The target is a DUF1579 domain-containing protein from Streptomyces, and the sequence shown may be a single domain of it. Its binding site combines strands and a little helix with loops rich in acidic residues. The binder is an 89-residue minibinder.

Target sequence: MSGPHDFDFFHGAWEAHHRRRTDFLAPDSDWEEFTSTSRCWALFDGAANIDEIDMPHLGSKGLTLRLFDPRARTWSLSWSSSRTGTLFPPVTGRFEGGRGEFYGDDTLDDENVRVRFVWSGMSETFARWEQAFSRDGGTTWLTNWIMEFRRPSGTTAG

Starting binder: SLLYPMSKDALVRLYAYYERLVAEIVSAPPEERGSPEFIEETERLIRRLKRFIKNVEFNGLENDPEFKAKVEIVKERIKILERILELSQ

The two are predicted to dock like this:
């Protein structure tokens, strides 16, 4: 059952390896790979969190705010780029069976797309995040961005 | 509508990919150019090319000499594709 401690695994410092398509809607577009560092800290006694991710390869930073809705027992996840200062449309969802699935909607070049985030493989030292878009209402999905998080070298005491 | 941070290298590769798509449209035989599929593909590519120009600016590369040259080529490609659509309708 989803709860306010679902993201406790993510608190603290991380390094991530990224794979990201150059065109989010094109299955034959190239992937780029790069690394980032980030830090996530708890708010609301764990019922919220915020992270900042530094992506020097892209010359920008990202911010993600995550809020737990105790009535719906779901999370909302909202991302922003340091280049815009605005929040992207949120995705909402929950964790079940060690997997978090979060859904939202957006427009890209006047096309409606569904957005899916997946969190999986979570432990104290690893987590995987994926983004996929659907142009057909969720029937088929194109994965276009993958992050694999690991704790930073030299900062791990145990 | 979303514009994403992109590296210089990713934008170079995206440019090359779009040039290949332009070549495919420009080389299409005349009997295909009136089809709804061709028209939709061409319109989509025009939108992608316009977004490429916006991405160059969003990523702070509008004054980089290589990207200034690419943007001028992309503007020319948009004009060519628009003429192809005019003649196909």

All structures and binding outcomes here are computer predictions, not measurements. Each mutant carries one swap in the binder and is compared with the template, the best design up to that point.

Q: How does Pro5 to Asp, in the binder's N-terminal loop, affect predicted affinity?

A: Predicted affinity increases. Proline packs against the target's Leu58 and Ser60, and its backbone hydrogen-bonds to Arg20. Aspartate keeps the Arg20 bond and the Leu58 contact, adding hydrogen bonds to Ser60 and Ser81 and a salt bridge with Arg83. A small carboxylate seems well matched to these hydroxyls and the nearby positive charge. This mutant becomes the template.

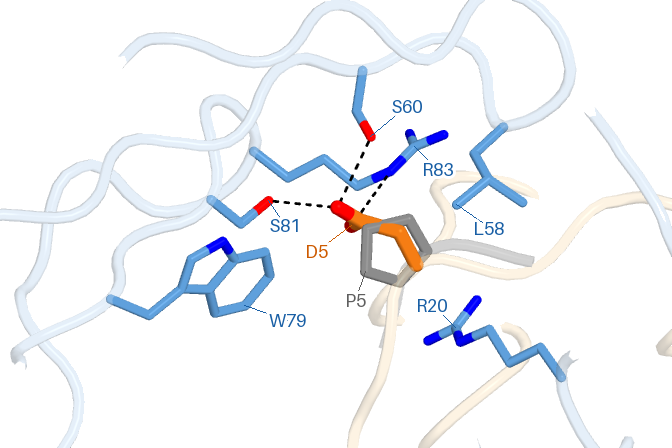
Pro5 to Asp near the target's Arg20, Ser60, Ser81 and Arg83, with the old side chain gray, the new one orange and target residues blue. These views use one predicted model apiece and draw its polar contacts as dashes; a bond that most other predictions lack is treated as absent in the text.

Q: Does Tyr18 to Val, in the first helix, reduce predicted binding?

A: Yes, sharply. Tyrosine packs on the target's Asp23 and hydrogen-bonds to it, while valine makes no lasting contact with the target. It probably lacks both the reach and the polar tip needed here. Tyr18 stays.

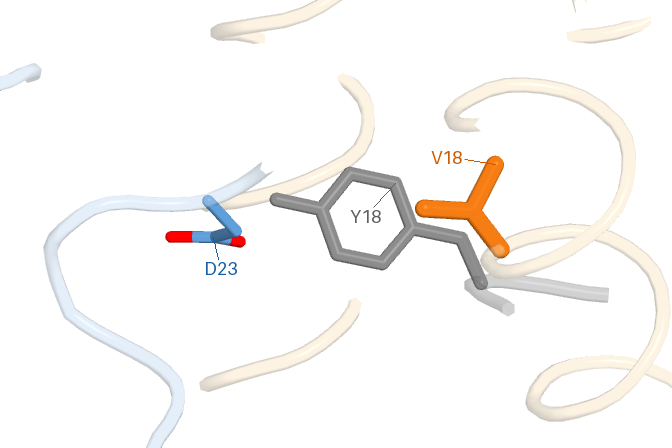
Tyr18 to Val beside the target's Asp23.

Q: Leu2 to Glu, in the N-terminal loop, makes a better binder than the template: agree or disagree?

A: Agree, it is predicted to bind better. Leucine packs on the target's Leu25, Leu108, Glu111 and Phe133, with a backbone hydrogen bond to Asp106. Glutamate retains only the Leu108 contact and sits near the like charge of Asp110, so its own contacts do not explain the gain. The benefit may be indirect, since the binder's Arg47 and Arg51 pick up interactions with the target's Asp109. Glu2 joins Asp5 in the template.

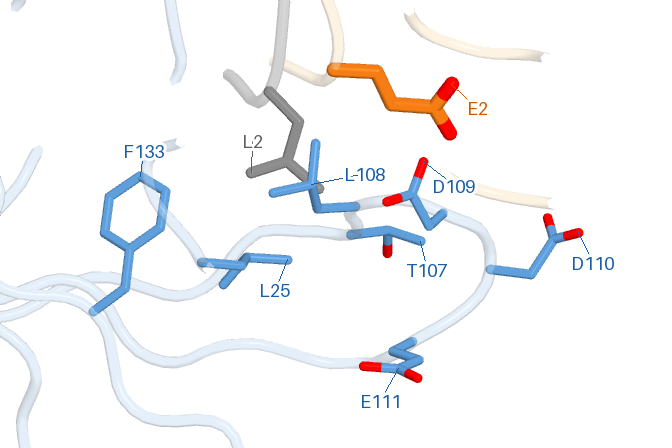
Leu2 to Glu among the target's Leu25, Leu108, Asp110 and Phe133.

Q: Suppose we swap Asp5 to Trp in that same loop. Is that an upgrade?

A: No, the model predicts a large downgrade. Tryptophan packs on the target's Leu58, Ser60 and Arg83 and still hydrogen-bonds to Arg20 and Ser81. It loses the Arg83 salt bridge and the Ser60 hydrogen bond, and bulk is apparently a poor substitute for them.

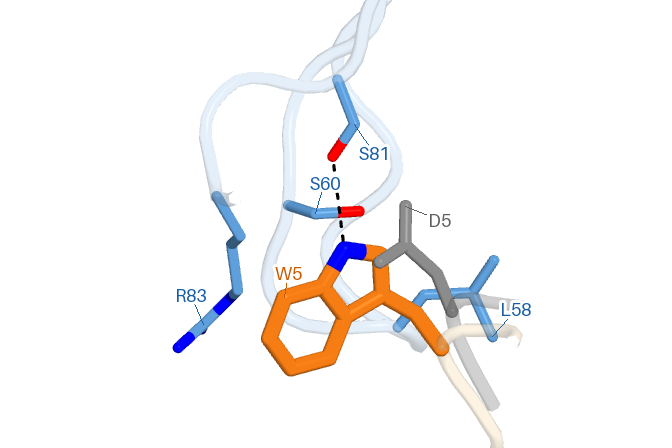
Asp5 to Trp with the target's Leu58, Ser60, Ser81 and Arg83.

Q: What does Tyr18 to Leu, in the first helix, do to predicted affinity?

A: Predicted affinity falls steeply. Like valine, leucine gives up the hydrogen bond to the target's Asp23 and finds no stable partner. The binder's Arg51 also loses its salt bridge to Asp23. Together, the two aliphatic swaps suggest that tyrosine's long reach and hydroxyl matter here.

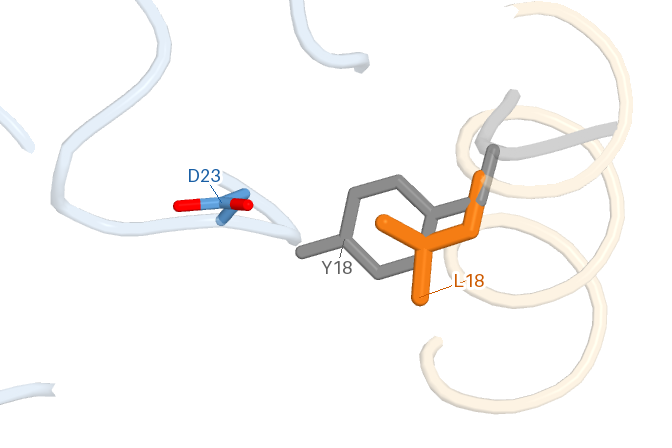
Tyr18 to Leu beside the target's Asp23.

Q: Does Tyr17 to Arg, also in the first helix, reduce binding?

A: Yes, binding is predicted to weaken. Tyrosine lies against the target's Ala26, Asp28 and Ser29 and hydrogen-bonds to Asp28. Arginine offers a salt bridge with Asp28 but loses the packing. The ring's fit against this loop is probably worth more than the charge pair, so Tyr17 stays.

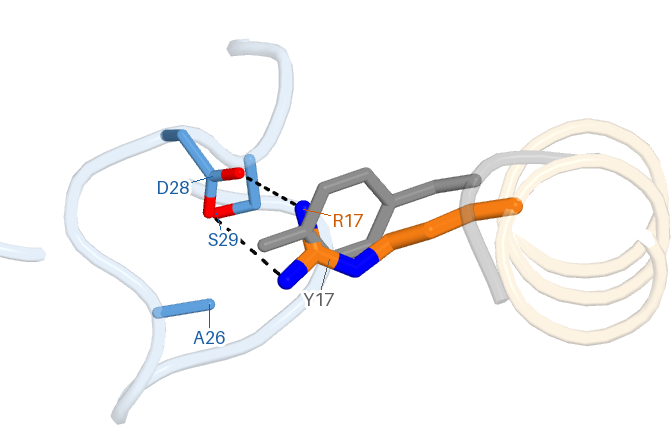
Tyr17 to Arg against the target's Ala26, Asp28 and Ser29.

Q: Asp5 to Pro, restoring the original loop residue, beats the template: agree or disagree?

A: Disagree; it is expected to bind worse. Proline keeps the backbone bond to the target's Arg20 and packs on Leu58 and Ser60, but the serine hydrogen bonds and the Arg83 salt bridge disappear. Aspartate's advantage thus holds with Glu2 present too.

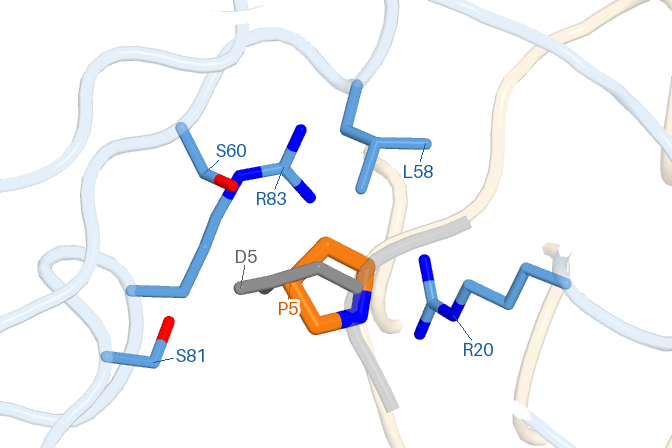
Asp5 to Pro near the target's Arg20, Leu58, Ser60, Ser81 and Arg83.

Q: Would swapping Asp5 to Leu be an upgrade for binding?

A: No, it is a major downgrade in the prediction. Leucine keeps the backbone bond to the target's Arg20 and touches Ser60 and Arg83, but its side chain can form neither hydrogen bonds nor a salt bridge. Since it is fairly close to aspartate in shape, the result points to the carboxylate as what counts. Asp5 stays.

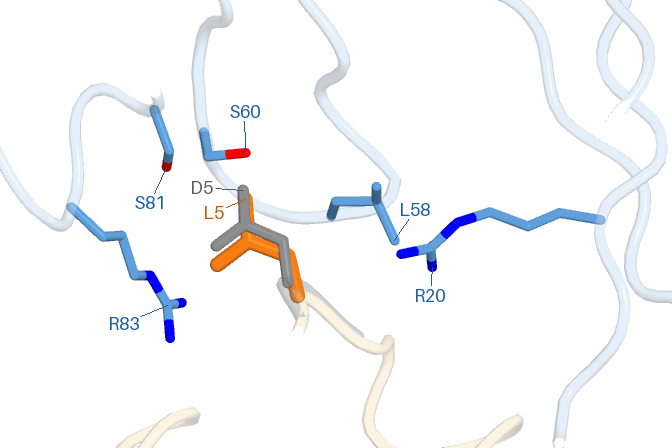
Asp5 to Leu near the target's Arg20, Ser60, Ser81 and Arg83.

Q: What is the effect on affinity of Ala10 to Asp, in the first helix?

A: Computed affinity drops a great deal. Alanine only grazes the target's Thr22 and Glu32. Aspartate puts a negative charge beside Glu32, and the binder's Ser7 loses its hydrogen bond to that residue. Repulsion is the likely cause, showing how a position with little contact can still be sensitive. Ala10 stays.

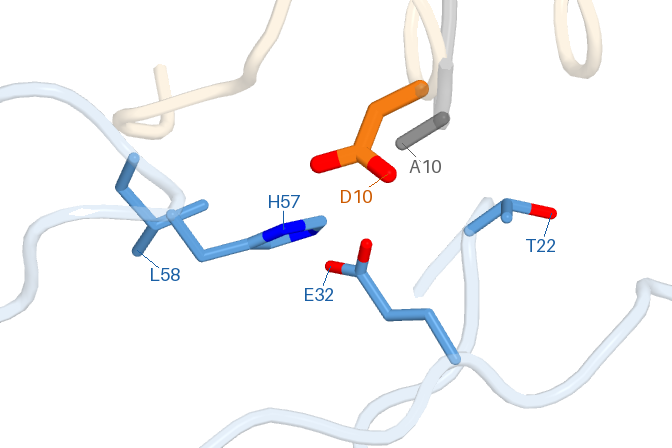
Ala10 to Asp near the target's Thr22 and Glu32.

Q: Does Ser1 to Thr, at the binder's N-terminus, reduce binding?

A: No, predicted binding holds about level. Both residues hydrogen-bond through their backbone to the target's Asp106. Threonine adds packing on Phe88, which apparently makes little difference. The template keeps serine.

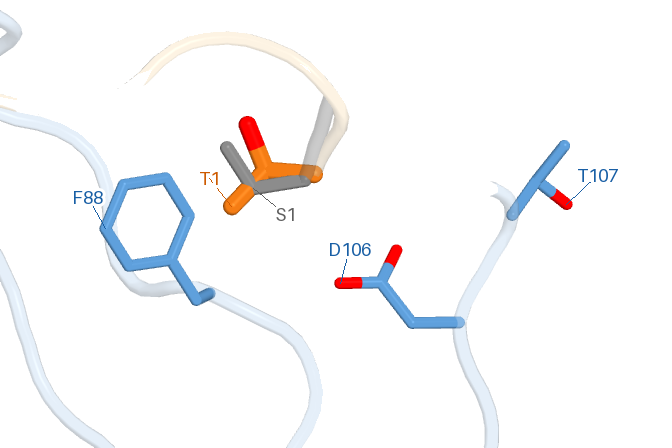
Ser1 to Thr near the target's Phe88 and Asp106.

Q: Asn59 to Tyr, in the second helix, gives a better binder: agree or disagree?

A: Disagree; it is predicted to bind far worse. Asparagine just brushes the target's Arg83, whereas tyrosine packs on it, and the binder's neighbouring Phe58 loses contact with Thr84. The ring may disturb the local fit, though these contacts hardly account for so large a loss. Asn59 stays.

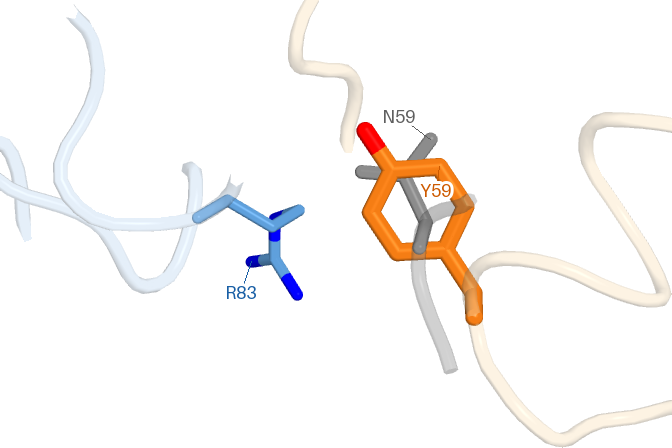
Asn59 to Tyr beside the target's Arg83.

Q: Suppose we swap Ser1 to Arg at the N-terminus. Is that an upgrade?

A: Yes, a predicted upgrade. Arginine keeps the backbone bond to the target's Asp106, packs on Phe88 and adds a backbone-to-backbone hydrogen bond with Thr107. Next door, the binder's Glu2 gains a hydrogen bond to the backbone of the target's Asp109. Threonine also touches Phe88 without benefit, so the new hydrogen bonds are the likelier explanation. Arg1 enters the template.

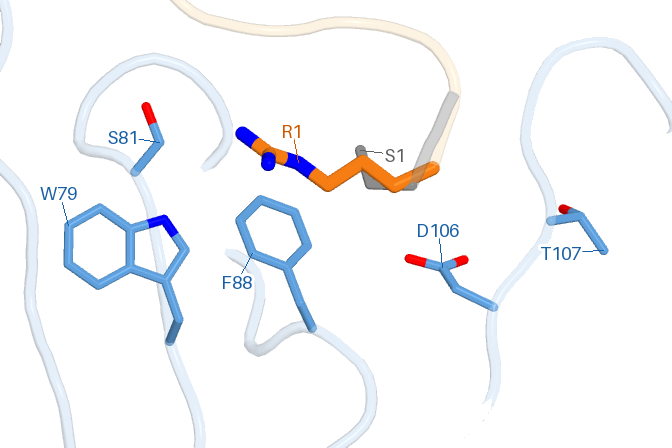
Ser1 to Arg with the target's Phe88, Asp106 and Thr107.

Q: How does affinity respond to Arg51 to Ile, in the second helix?

A: Predicted affinity decreases. Arginine forms salt bridges with the target's Asp23 and Asp109 and packs on Leu108 and Asp109, while isoleucine scarcely reaches Asp109. The binder's Arg48 picks up a bridge to Asp109, but Arg47 loses its own to Glu111. A long, positive side chain seems to suit the gap between these acidic loops, and Arg51 stays.

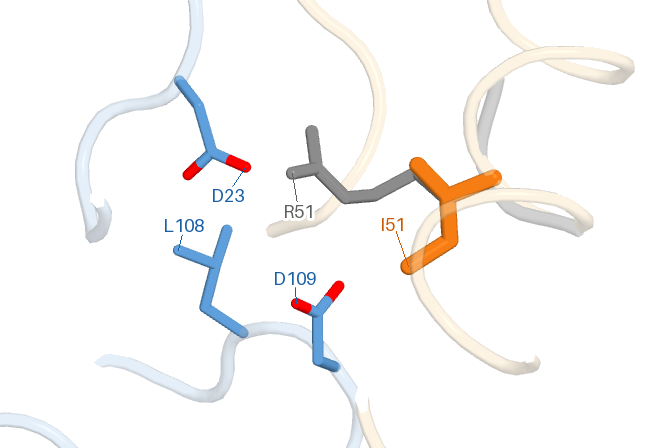
Arg51 to Ile near the target's Asp23, Leu108 and Asp109.

Q: Does Glu2 to Met, in the N-terminal loop, reduce binding?

A: Yes, and the predicted loss is large. Methionine still packs on the target's Leu108 and removes the like-charge pairing with Asp109 and Asp110. However, the hydrogen bond to Asp109's backbone goes, as does the salt bridge from the binder's Arg44 to Glu111. Glutamate outperforms both leucine and methionine, perhaps by helping to organize the polar contacts around this target loop. Glu2 stays.

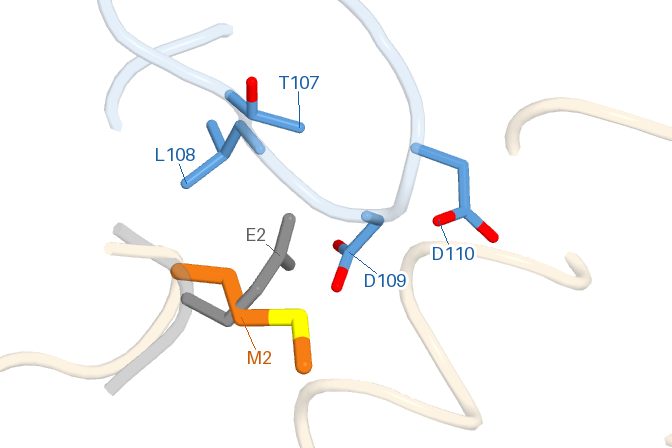
Glu2 to Met beside the target's Leu108, Asp109 and Asp110.

Q: Arg13 to Met, in the first helix, improves on the template: agree or disagree?

A: Disagree; modelled binding is much worse. Arginine packs on the target's Asp30 and hydrogen-bonds to the backbone of Trp31. Methionine appears at a different, largely hydrophobic patch including Ile50, Leu63, Leu65, Trp79 and Leu87. That suggests a shifted pose, with Arg13 normally helping to hold the helix in place. Arg13 stays.

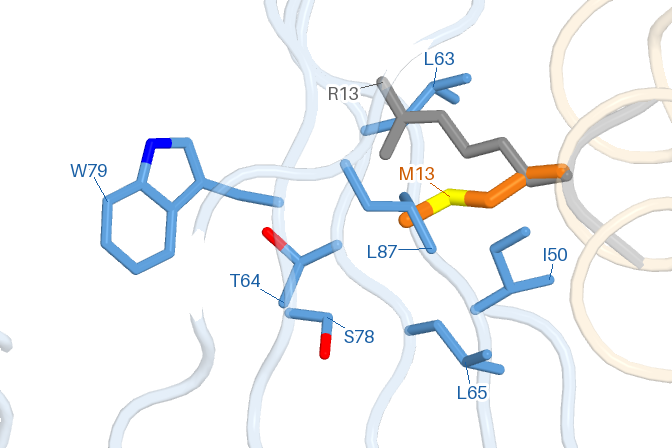
Arg13 to Met, with the old binder laid onto the new pose, near the target's Ile50, Leu63, Leu65, Trp79 and Leu87.

The best design overall combines Ser1 to Arg, Leu2 to Glu and Pro5 to Asp. It is predicted to bind far better than the starting binder, with a confidently modelled interface.

Final binder: RELYDMSKDALVRLYAYYERLVAEIVSAPPEERGSPEFIEETERLIRRLKRFIKNVEFNGLENDPEFKAKVEIVKERIKILERILELSQ

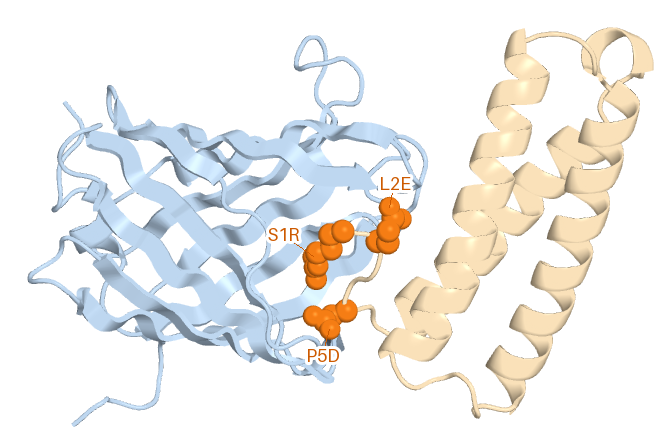
The final complex, with the target pale blue, the binder pale orange and the side chains that differ from the start as orange spheres.

So what does this target want? In the binder's N-terminal loop, the predictions favor aspartate at position 5, facing the target's Ser60, Ser81 and Arg83, along with arginine at 1 and glutamate at 2 against the stretch from Asp106 to Asp110. In the first helix, they favor Arg13 for the target's Trp31 backbone, Tyr17 for the loop around Asp28, and Tyr18 for Asp23. In the second, they favor Arg51 between the target's Asp23 and Asp109. The binder's Arg44, Arg47 and Arg48 also pair with target acids, though their importance is untested.

The predictions argue against trading these polar contacts for hydrophobic side chains, replacing the Tyr17 ring with arginine, placing an acid at binder position 10 beside the target's Glu32, or putting a bulky ring at binder position 59.